A binder at this site has to cover a helix that mixes greasy and charged side chains, along with a proline-rich loop whose polar partners are largely backbone atoms. The target is a DUF4128 domain-containing protein from Hyphomicrobiales, possibly just one domain of it, and the binder is a nanobody.

Target: MAAGTDAIIFKAVTDRLLALPGVLPIAAPNVVFPAAGQPLPPKYLRLAFLPNQTRQITMGNDPQQKRGLFQVSVVWPVGQGIIGALDVADQVIDHFKNQTLFASGVKITISSEPWAAGPLQEGERVQIPVTIPYIAFEPEN

Starting nanobody: QLQLVESGGGLVQAGGSMRLSCAASRNSILNYMGWHRQAPGKQRELVAKIVSGTTYYADSVKGRFTISRDNTKNTVYLQMNSLKVEDTAVYYCAAFDFNTYQYYWGQGTQVTVSS

The two are predicted to dock like this:
């Protein structure tokens, strides 16, 4: 079974994230978190993967591009302020900005500087979403 | 499901050595495992990890600790040399499994360094 380009991209950006020193536990999209029998961590990263539909409209021989967003939301307990969460968000931004990743012949460029949205409160948690835009180039034919 | 089995903790004199082990139920996980520690009253902190075969270390342990793996035993090790009293903590194995995209912690093992 060959992996599709979106799956390759998502694995590559997740692999990059796991290289961040001190990375918090990771909650992946559509995956039970925490894993069965594990306690819920008070602080963690929630991932989202938002690929855009690939559309190649070329006036010449431009390579096919896949664009999208990788989102890493810093999840923090309510009542503990946001400075620590903002520091983690800044570390994620710095870890991804200006990066080019290569996986399975796919070149993935962080296409603009990642950015954090304002803190969002949901129940007993505060979240700071960090949005990481990318452009991926598929290998030729 | 993924299982992590930690072993190797205990009491050791300052200047001594100790090796922690974390056995995994799947060989592919060995590229995404690491060790964290939590001293009393402190936050859990990274000690060492493997990501895609590359090793990373906290500054406080560089040159003294070595993370390694043994694919034949599905085990990741933390070799701790030149131990200091400030290395006293509960040490936790952690792993990320790309087959399930789940993150796992071990139960922790106590390391106590006496002066």
């Amino acid at each position: 079974m060959a992996a599709g380009t979106d799956a390759i991209i998502f694995k590559a950006v997740t692999d990059r994230l796991l290289a961040l020193p001190g990375v918090l536990p990771i909650a992946a999209p559509n995956v039970v978190f925490p894993a069965a029998g594990q306690p819920l961590p008070p602080k963690y990263l929630r991932l989202a993967f938002l690929p855009n539909q690939t559309r190649q409209i070329t006036m010449g021989n431009d390579p096919q591009q896949k664009r999208g967003l990788f989102q890493v939301s810093v999840v923090w307990p309510v009542g503990q302020g946001i400075i620590g969460a903002l520091d983690v968000a800044d570390q994620v931004i710095d870890h991804f900005k200006n990066q080019t990743l290569f996986a399975s012949g796919v070149k993935i460029t962080i296409s603009s500087e990642p950015w954090a949205a304002g803190p969002l409160q949901e129940g007993e948690r505060v979240q700071i979403p960090v949005t990481i835009p990318y452009i991926a180039f598929e290998p030729e034919n | 499901q993924l299982q992590l089995v930690e072993s190797g903790g205990g009491l050791v004199q300052a200047g001594g050595s100790m090796r922690l082990s974390c056995a995994a139920s799947r060989n592919s996980i060995l590229n995404y495992m690491g060790w964290h520690r939590q001293a009393p009253g402190k936050q859990r902190e990274l000690v060492a990890k493997i990501v895609s075969g590359t090793t990373y270390y906290a500054d406080s342990v560089k040159g003294r600790f070595t993370i390694s793996r043994d694919n034949t035993k599905n085990t990741v090790y933390l070799q701790m040399n030149s131990l200091k009293v400030e290395d006293t903590a509960v040490y936790y194995c952690a792993a990320f499994d790309f087959n399930t995209y789940q993150y796992y912690w071990g139960q922790g093992t106590q390391v106590t360094v006496s002066s």

Every structure and every effect on binding here comes from a computer prediction, with nothing measured. Residues are numbered sequentially along each chain, without an antibody scheme.

At the start, the nanobody's Y32, F96, F98 and Y101 lie against the helix, while its Y103, Y104 and W105 meet the loop.

## Variant 1: K49Q and Y101W

With K49Q in CDR2 and Y101W in CDR3, the nanobody scores far above the start and becomes the running best. K49 hydrogen-bonds to the backbone of target L18 and L20, whereas Q49 bonds to that of G22 and V23. W101 keeps the tyrosine's contacts with target F10, T14 and A28 and adds K11. A neutral amide plausibly suits the loop backbone, and a larger ring covers more helix, but neither change can be credited alone.

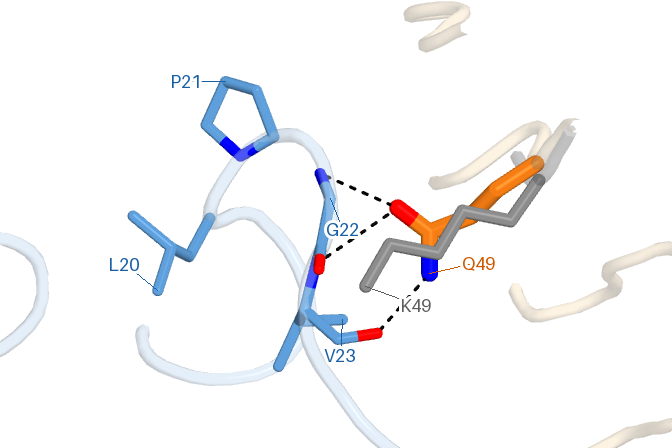
K49Q beside target L20 to V23, with the old binder laid onto the new pose, the old side chain gray, the new orange and the target blue. Only one of the repeated predictions is pictured each time, with dashes for its possible hydrogen bonds; the description keeps to bonds found in a majority of the models.

## Variant 2: Y56K and Y103M

Combining Y56K in CDR2 with Y103M in CDR3 is expected to hurt badly. Y103 rests on target P25 and F33 and shares a backbone hydrogen bond with A35, while methionine only grazes L18, V23 and P25. K56 keeps target P21 but loses G22. Flat rings stack well on prolines, which may explain the cost of removing both.

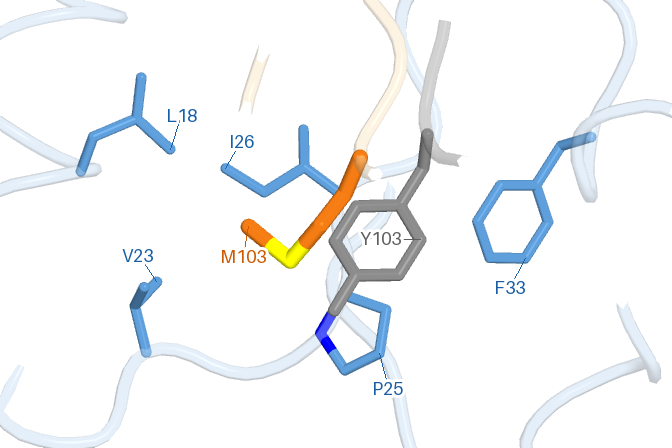
Y103M among target L18, V23, P25, I26 and F33.

## Variant 3: Q102P

Q102P, in CDR3, scores far below the running best. Q102 lies against target V31, but with proline the model finds no reliable placement for the nanobody. Proline restricts the backbone and may distort the stretch between the nanobody's W101 and Y103.

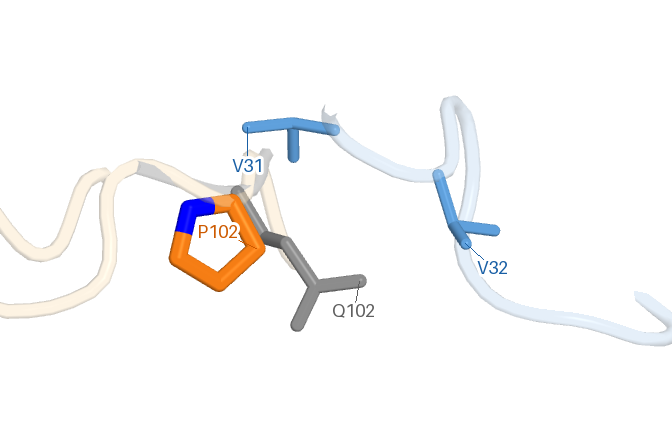
Q102P beside target V31 and V32.

## Variant 4: W101D and Y103F

W101D with Y103F is expected to give a much weaker binder. The pose becomes uncertain, so new contacts cannot be read. A small, charged aspartate seems a poor substitute for the ring covering target F10, K11, T14 and A28, though losing the hydroxyl of the nanobody's Y103 may also matter.

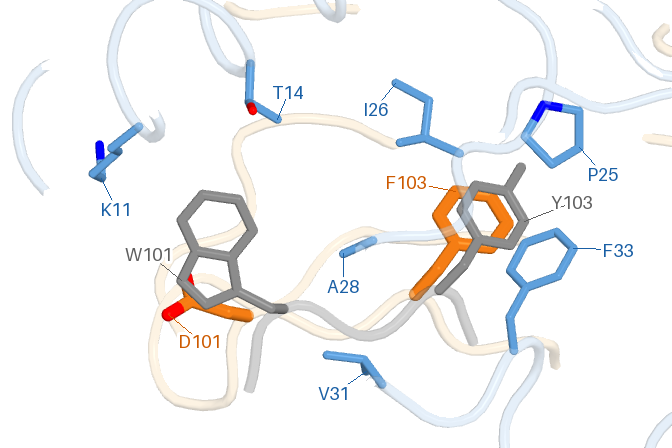
W101D and Y103F laid onto the earlier pose, near target K11, T14, P25 and F33.

## Variant 5: Q102G

Q102G is expected to help, and it joins the running best. Glycine gives up most of the glutamine's contact with target V31, so contacts do not explain the gain. Together with the proline result, it suggests that backbone freedom here helps the flanking rings settle.

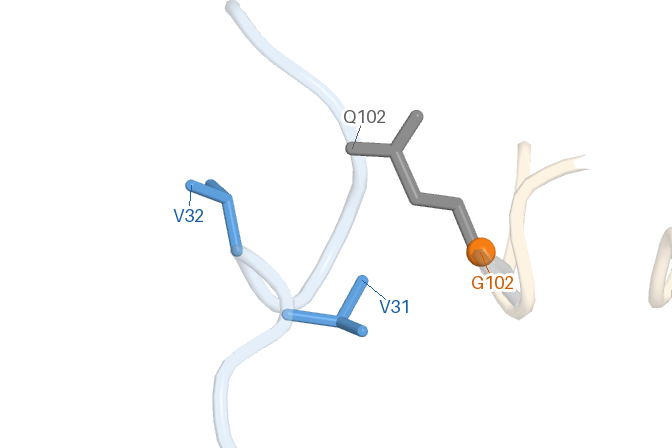
Q102G next to target V31 and V32.

## Variant 6: Y56D and Y103A

The pair Y56D and Y103A scores far below the running best. No dependable pose emerges. The tyrosines cover target P21 and G22, and P25 and F33, respectively, and such short replacements probably leave both loop patches bare.

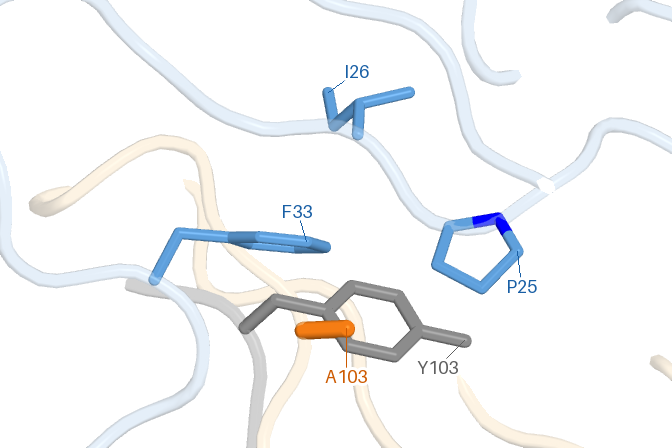
Y103A laid onto the earlier pose, with target P25, I26 and F33.

## Variant 7: V51T and W101R

V51T in CDR2 plus W101R is expected to hurt greatly. Position 51 only brushes target L18 and A19 either way. R101 forms a salt bridge with target D15 and still meets K11, but abandons F10, T14 and A28, while the nanobody's Y32 loses its bond to target D15. A charge pair apparently cannot replace broad aromatic packing.

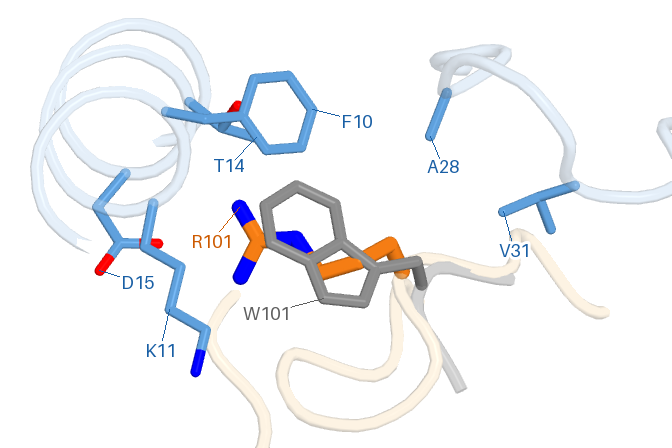
W101R with target F10, K11, T14, D15 and A28.

## Variant 8: Y56V, T100R and Y103P

Y56V, T100R and Y103P together score far below the running best. The nanobody cannot be placed with confidence. Its T100, in CDR3, only skims target V31, so the two lost rings are likelier causes. Proline may also bend the backbone that bonds to target A35.

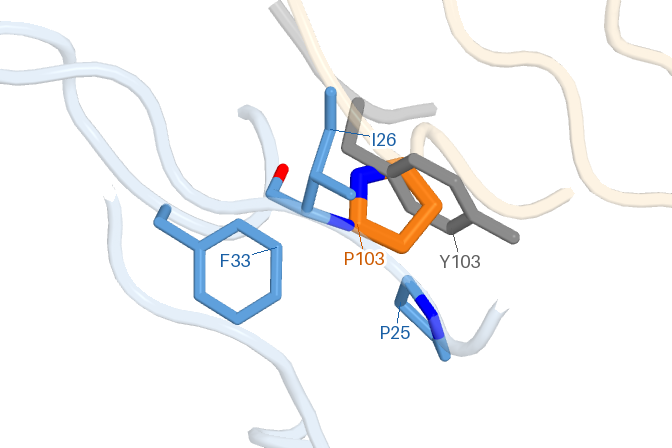
Y103P laid onto the earlier pose, near target P25, I26 and F33.

## Variant 9: Q49K, S52N and W101Y

Reverting with Q49K and W101Y, while adding S52N in CDR2, is expected to make a much weaker binder. K49 returns to the backbone of target L18 and L20, Y101 loses target K11, and N52 hardly reaches target D15. The nanobody's Y56 also leaves target P21 and G22. This supports Q49 and W101 as a pair, without separating them.

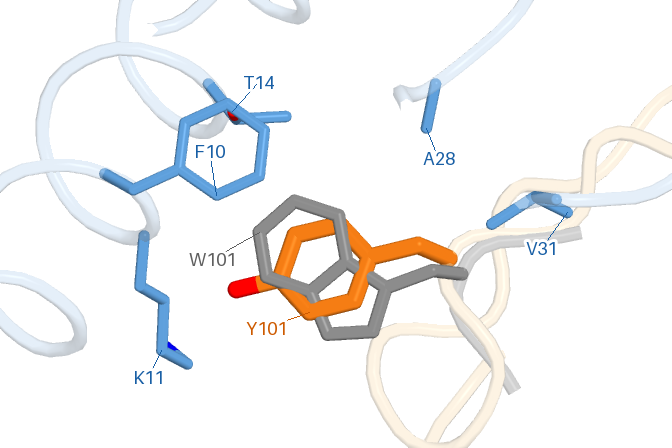
W101Y against target F10, K11, T14 and A28.

## Variant 10: F98Y, Y103L and Y104F

The CDR3 changes F98Y, Y103L and Y104F score far below the running best. The new pose is unreliable. F98 sits against target K11, T14, D15 and L18, where an added hydroxyl may fit poorly, and Y104 touches target A35. Losing the ring at 103 is an equally plausible cause.

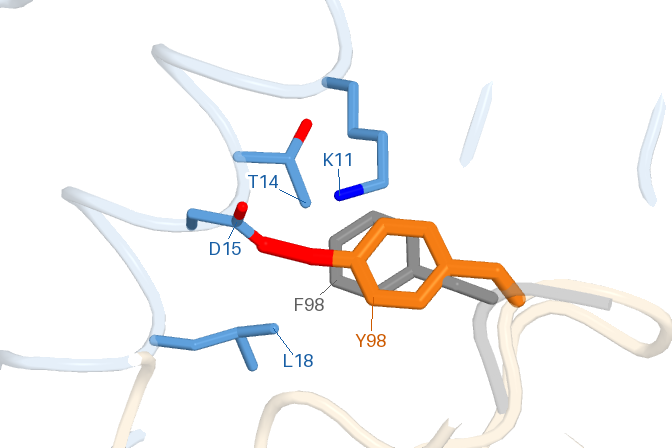
F98Y with target K11, T14, D15 and L18.

## Variant 11: Y103V

Y103V alone is expected to hurt severely. It leaves no trustworthy pose, and here the effect belongs to one position. Valine is hydrophobic but short and branched, so spanning target P25 and F33 seems to take more than greasiness.

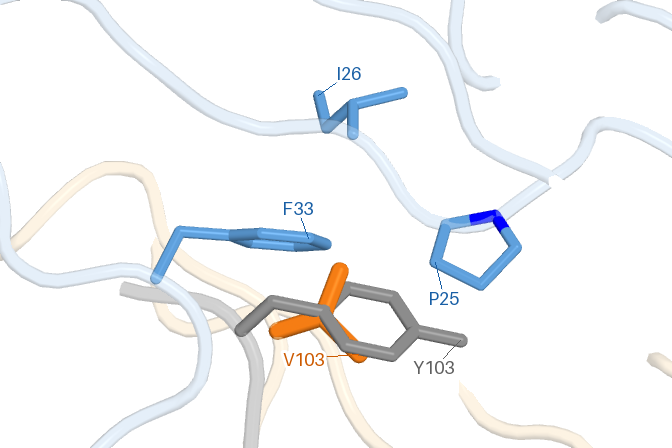
Y103V laid onto the earlier pose, beside target P25, I26 and F33.

## Variant 12: Y32W

Y32W, in CDR1, scores about level with the running best and is not kept. Tryptophan retains target L18 and adds V23, but gives up the hydrogen bond to target D15, which the nanobody's N31 takes over. The gains and losses appear to cancel.

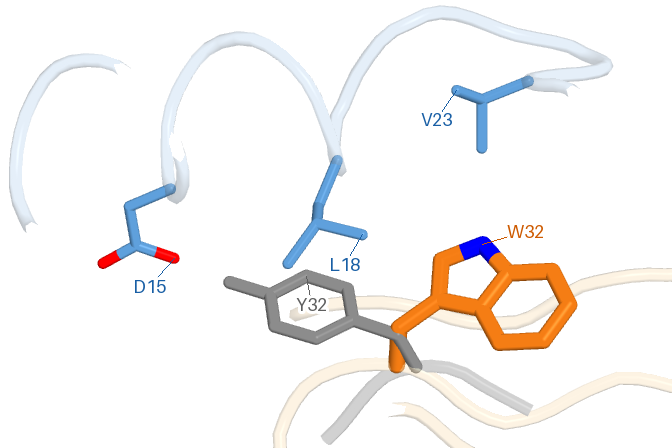
Y32W among target D15, L18 and V23.

## Variant 13: Q49M, W101Y and Y103F

A nanobody with Q49M, W101Y and Y103F is expected to be a far weaker binder. M49 touches target G22 and V23 but loses the hydrogen bonds to them. Y101 loses target K11, and the nanobody's F98 slips off target K11 and T14. F103 preserves the tyrosine's contacts, which points toward the other two changes without proving it harmless.

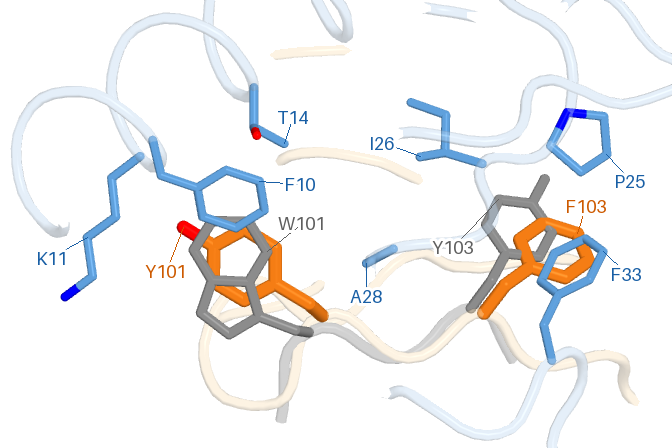
Y103F and W101Y with target F10, K11, T14, P25 and F33.

## Variant 14: Q49L

Q49L by itself scores far below the running best. The model no longer settles on a pose. Leucine is close to glutamine in size but has no amide, suggesting that hydrogen bonds to the backbone of target G22 and V23 are what this position contributes.

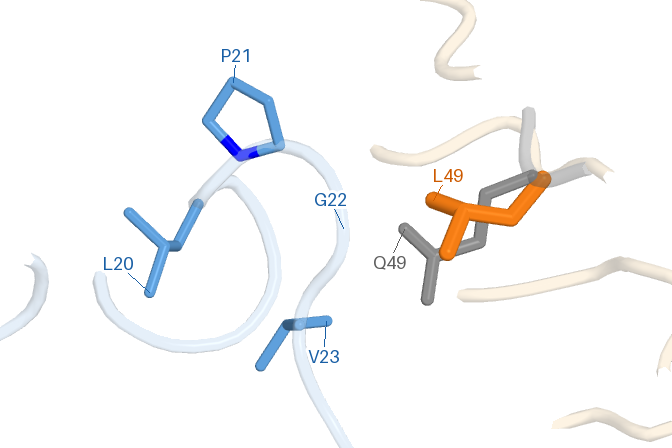
Q49L laid onto the earlier pose, beside target L20 to V23.

## Variant 15: F96D

F96D, in CDR3, is expected to hurt sharply. F96 lies against target L18 and I26, and with aspartate the placement becomes doubtful. Burying a carboxylate against these nonpolar side chains would probably strip away its water and offer no partner in return.

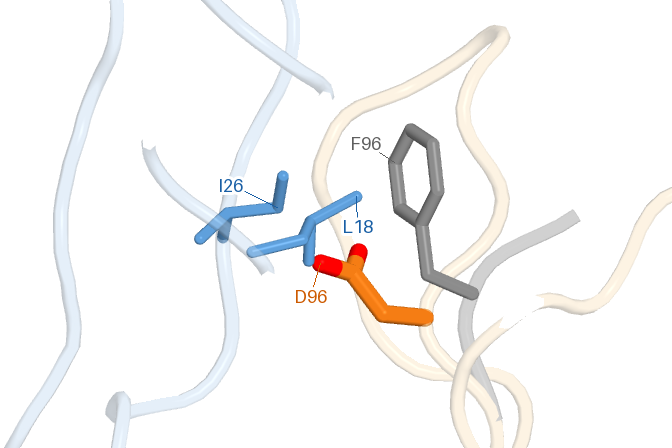
F96D laid onto the earlier pose, with target L18 and I26.

## Variant 16: Y56L and Y103D

Y56L with Y103D scores far below the running best. No convincing pose results. Leucine at least stays nonpolar beside target P21, whereas aspartate would bring a charge to target P25 and F33, making it the likelier culprit.

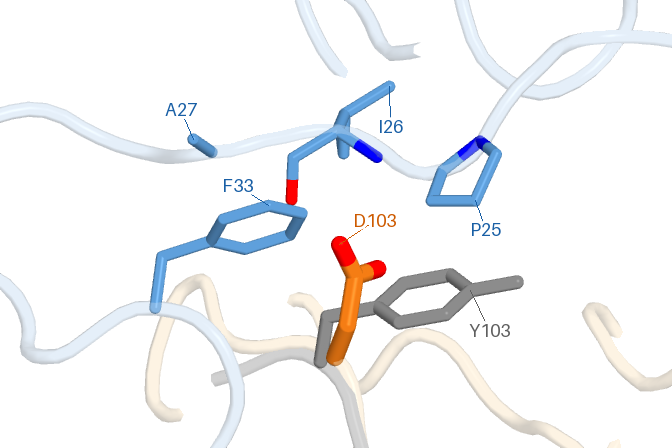
Y103D laid onto the earlier pose, near target P25, I26, A27 and F33.

## Variant 17: N31P, Y32W and T55S

With N31P and Y32W in CDR1 and T55S in CDR2, the nanobody is expected to be a stronger binder, and all three changes are kept. N31 has no stable target contact, but P31 meets target L18, and W32 covers target L18 and V23 while giving up the bond to D15. Position 55 stays off the interface. The nanobody's Q49 gains a bond to the backbone of target L20, while its Y103 loses the one to target A35. Since Y32W alone is neutral, the gain seems to need a companion change, plausibly the proline.

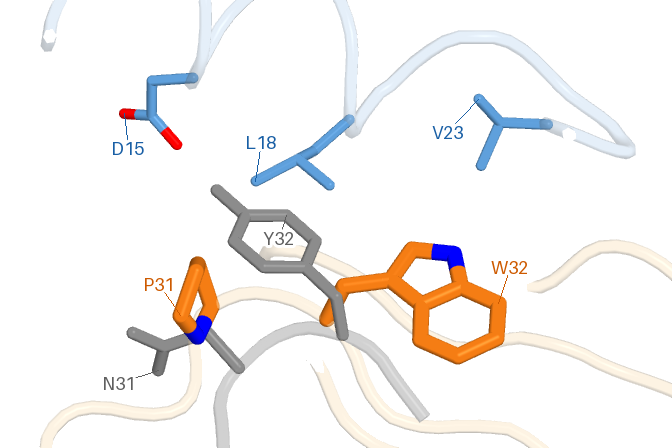
Y32W and N31P beside target D15, L18 and V23.

## The resulting design

Variant 17 is the best overall. It carries N31P, Y32W, K49Q, T55S, Y101W and Q102G, scores far above the start and has a confidently predicted interface.

Final nanobody: QLQLVESGGGLVQAGGSMRLSCAASRNSILPWMGWHRQAPGKQRELVAQIVSGTSYYADSVKGRFTISRDNTKNTVYLQMNSLKVEDTAVYYCAAFDFNTWGYYWGQGTQVTVSS

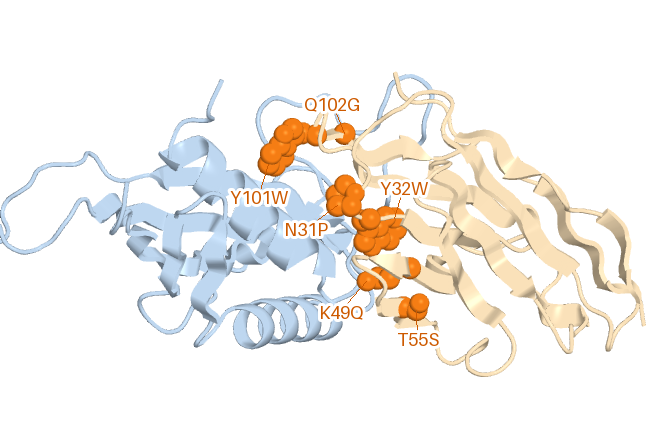
The whole final complex, with the target pale blue, the binder pale orange and side chains that differ from the start as orange spheres.

## What this target wants

The predictions favor aromatic cover on both parts of the site. On the helix, that means the nanobody's F96, F98 and W101, with P31 and W32 together around target L18. On the loop, it means Y103 against target P25 and F33, and probably Y56 against target P21 and G22, although position 56 is never changed alone. They also favor glutamine at 49, to hydrogen-bond with the loop backbone, and a flexible glycine at 102.

The changes to avoid, by the same predictions, are charges at 96 or 101, nonaromatic residues at 103, nonpolar residues at 49 and proline at 102. Even a salt bridge to target D15 appears to be a poor trade for a well-seated ring.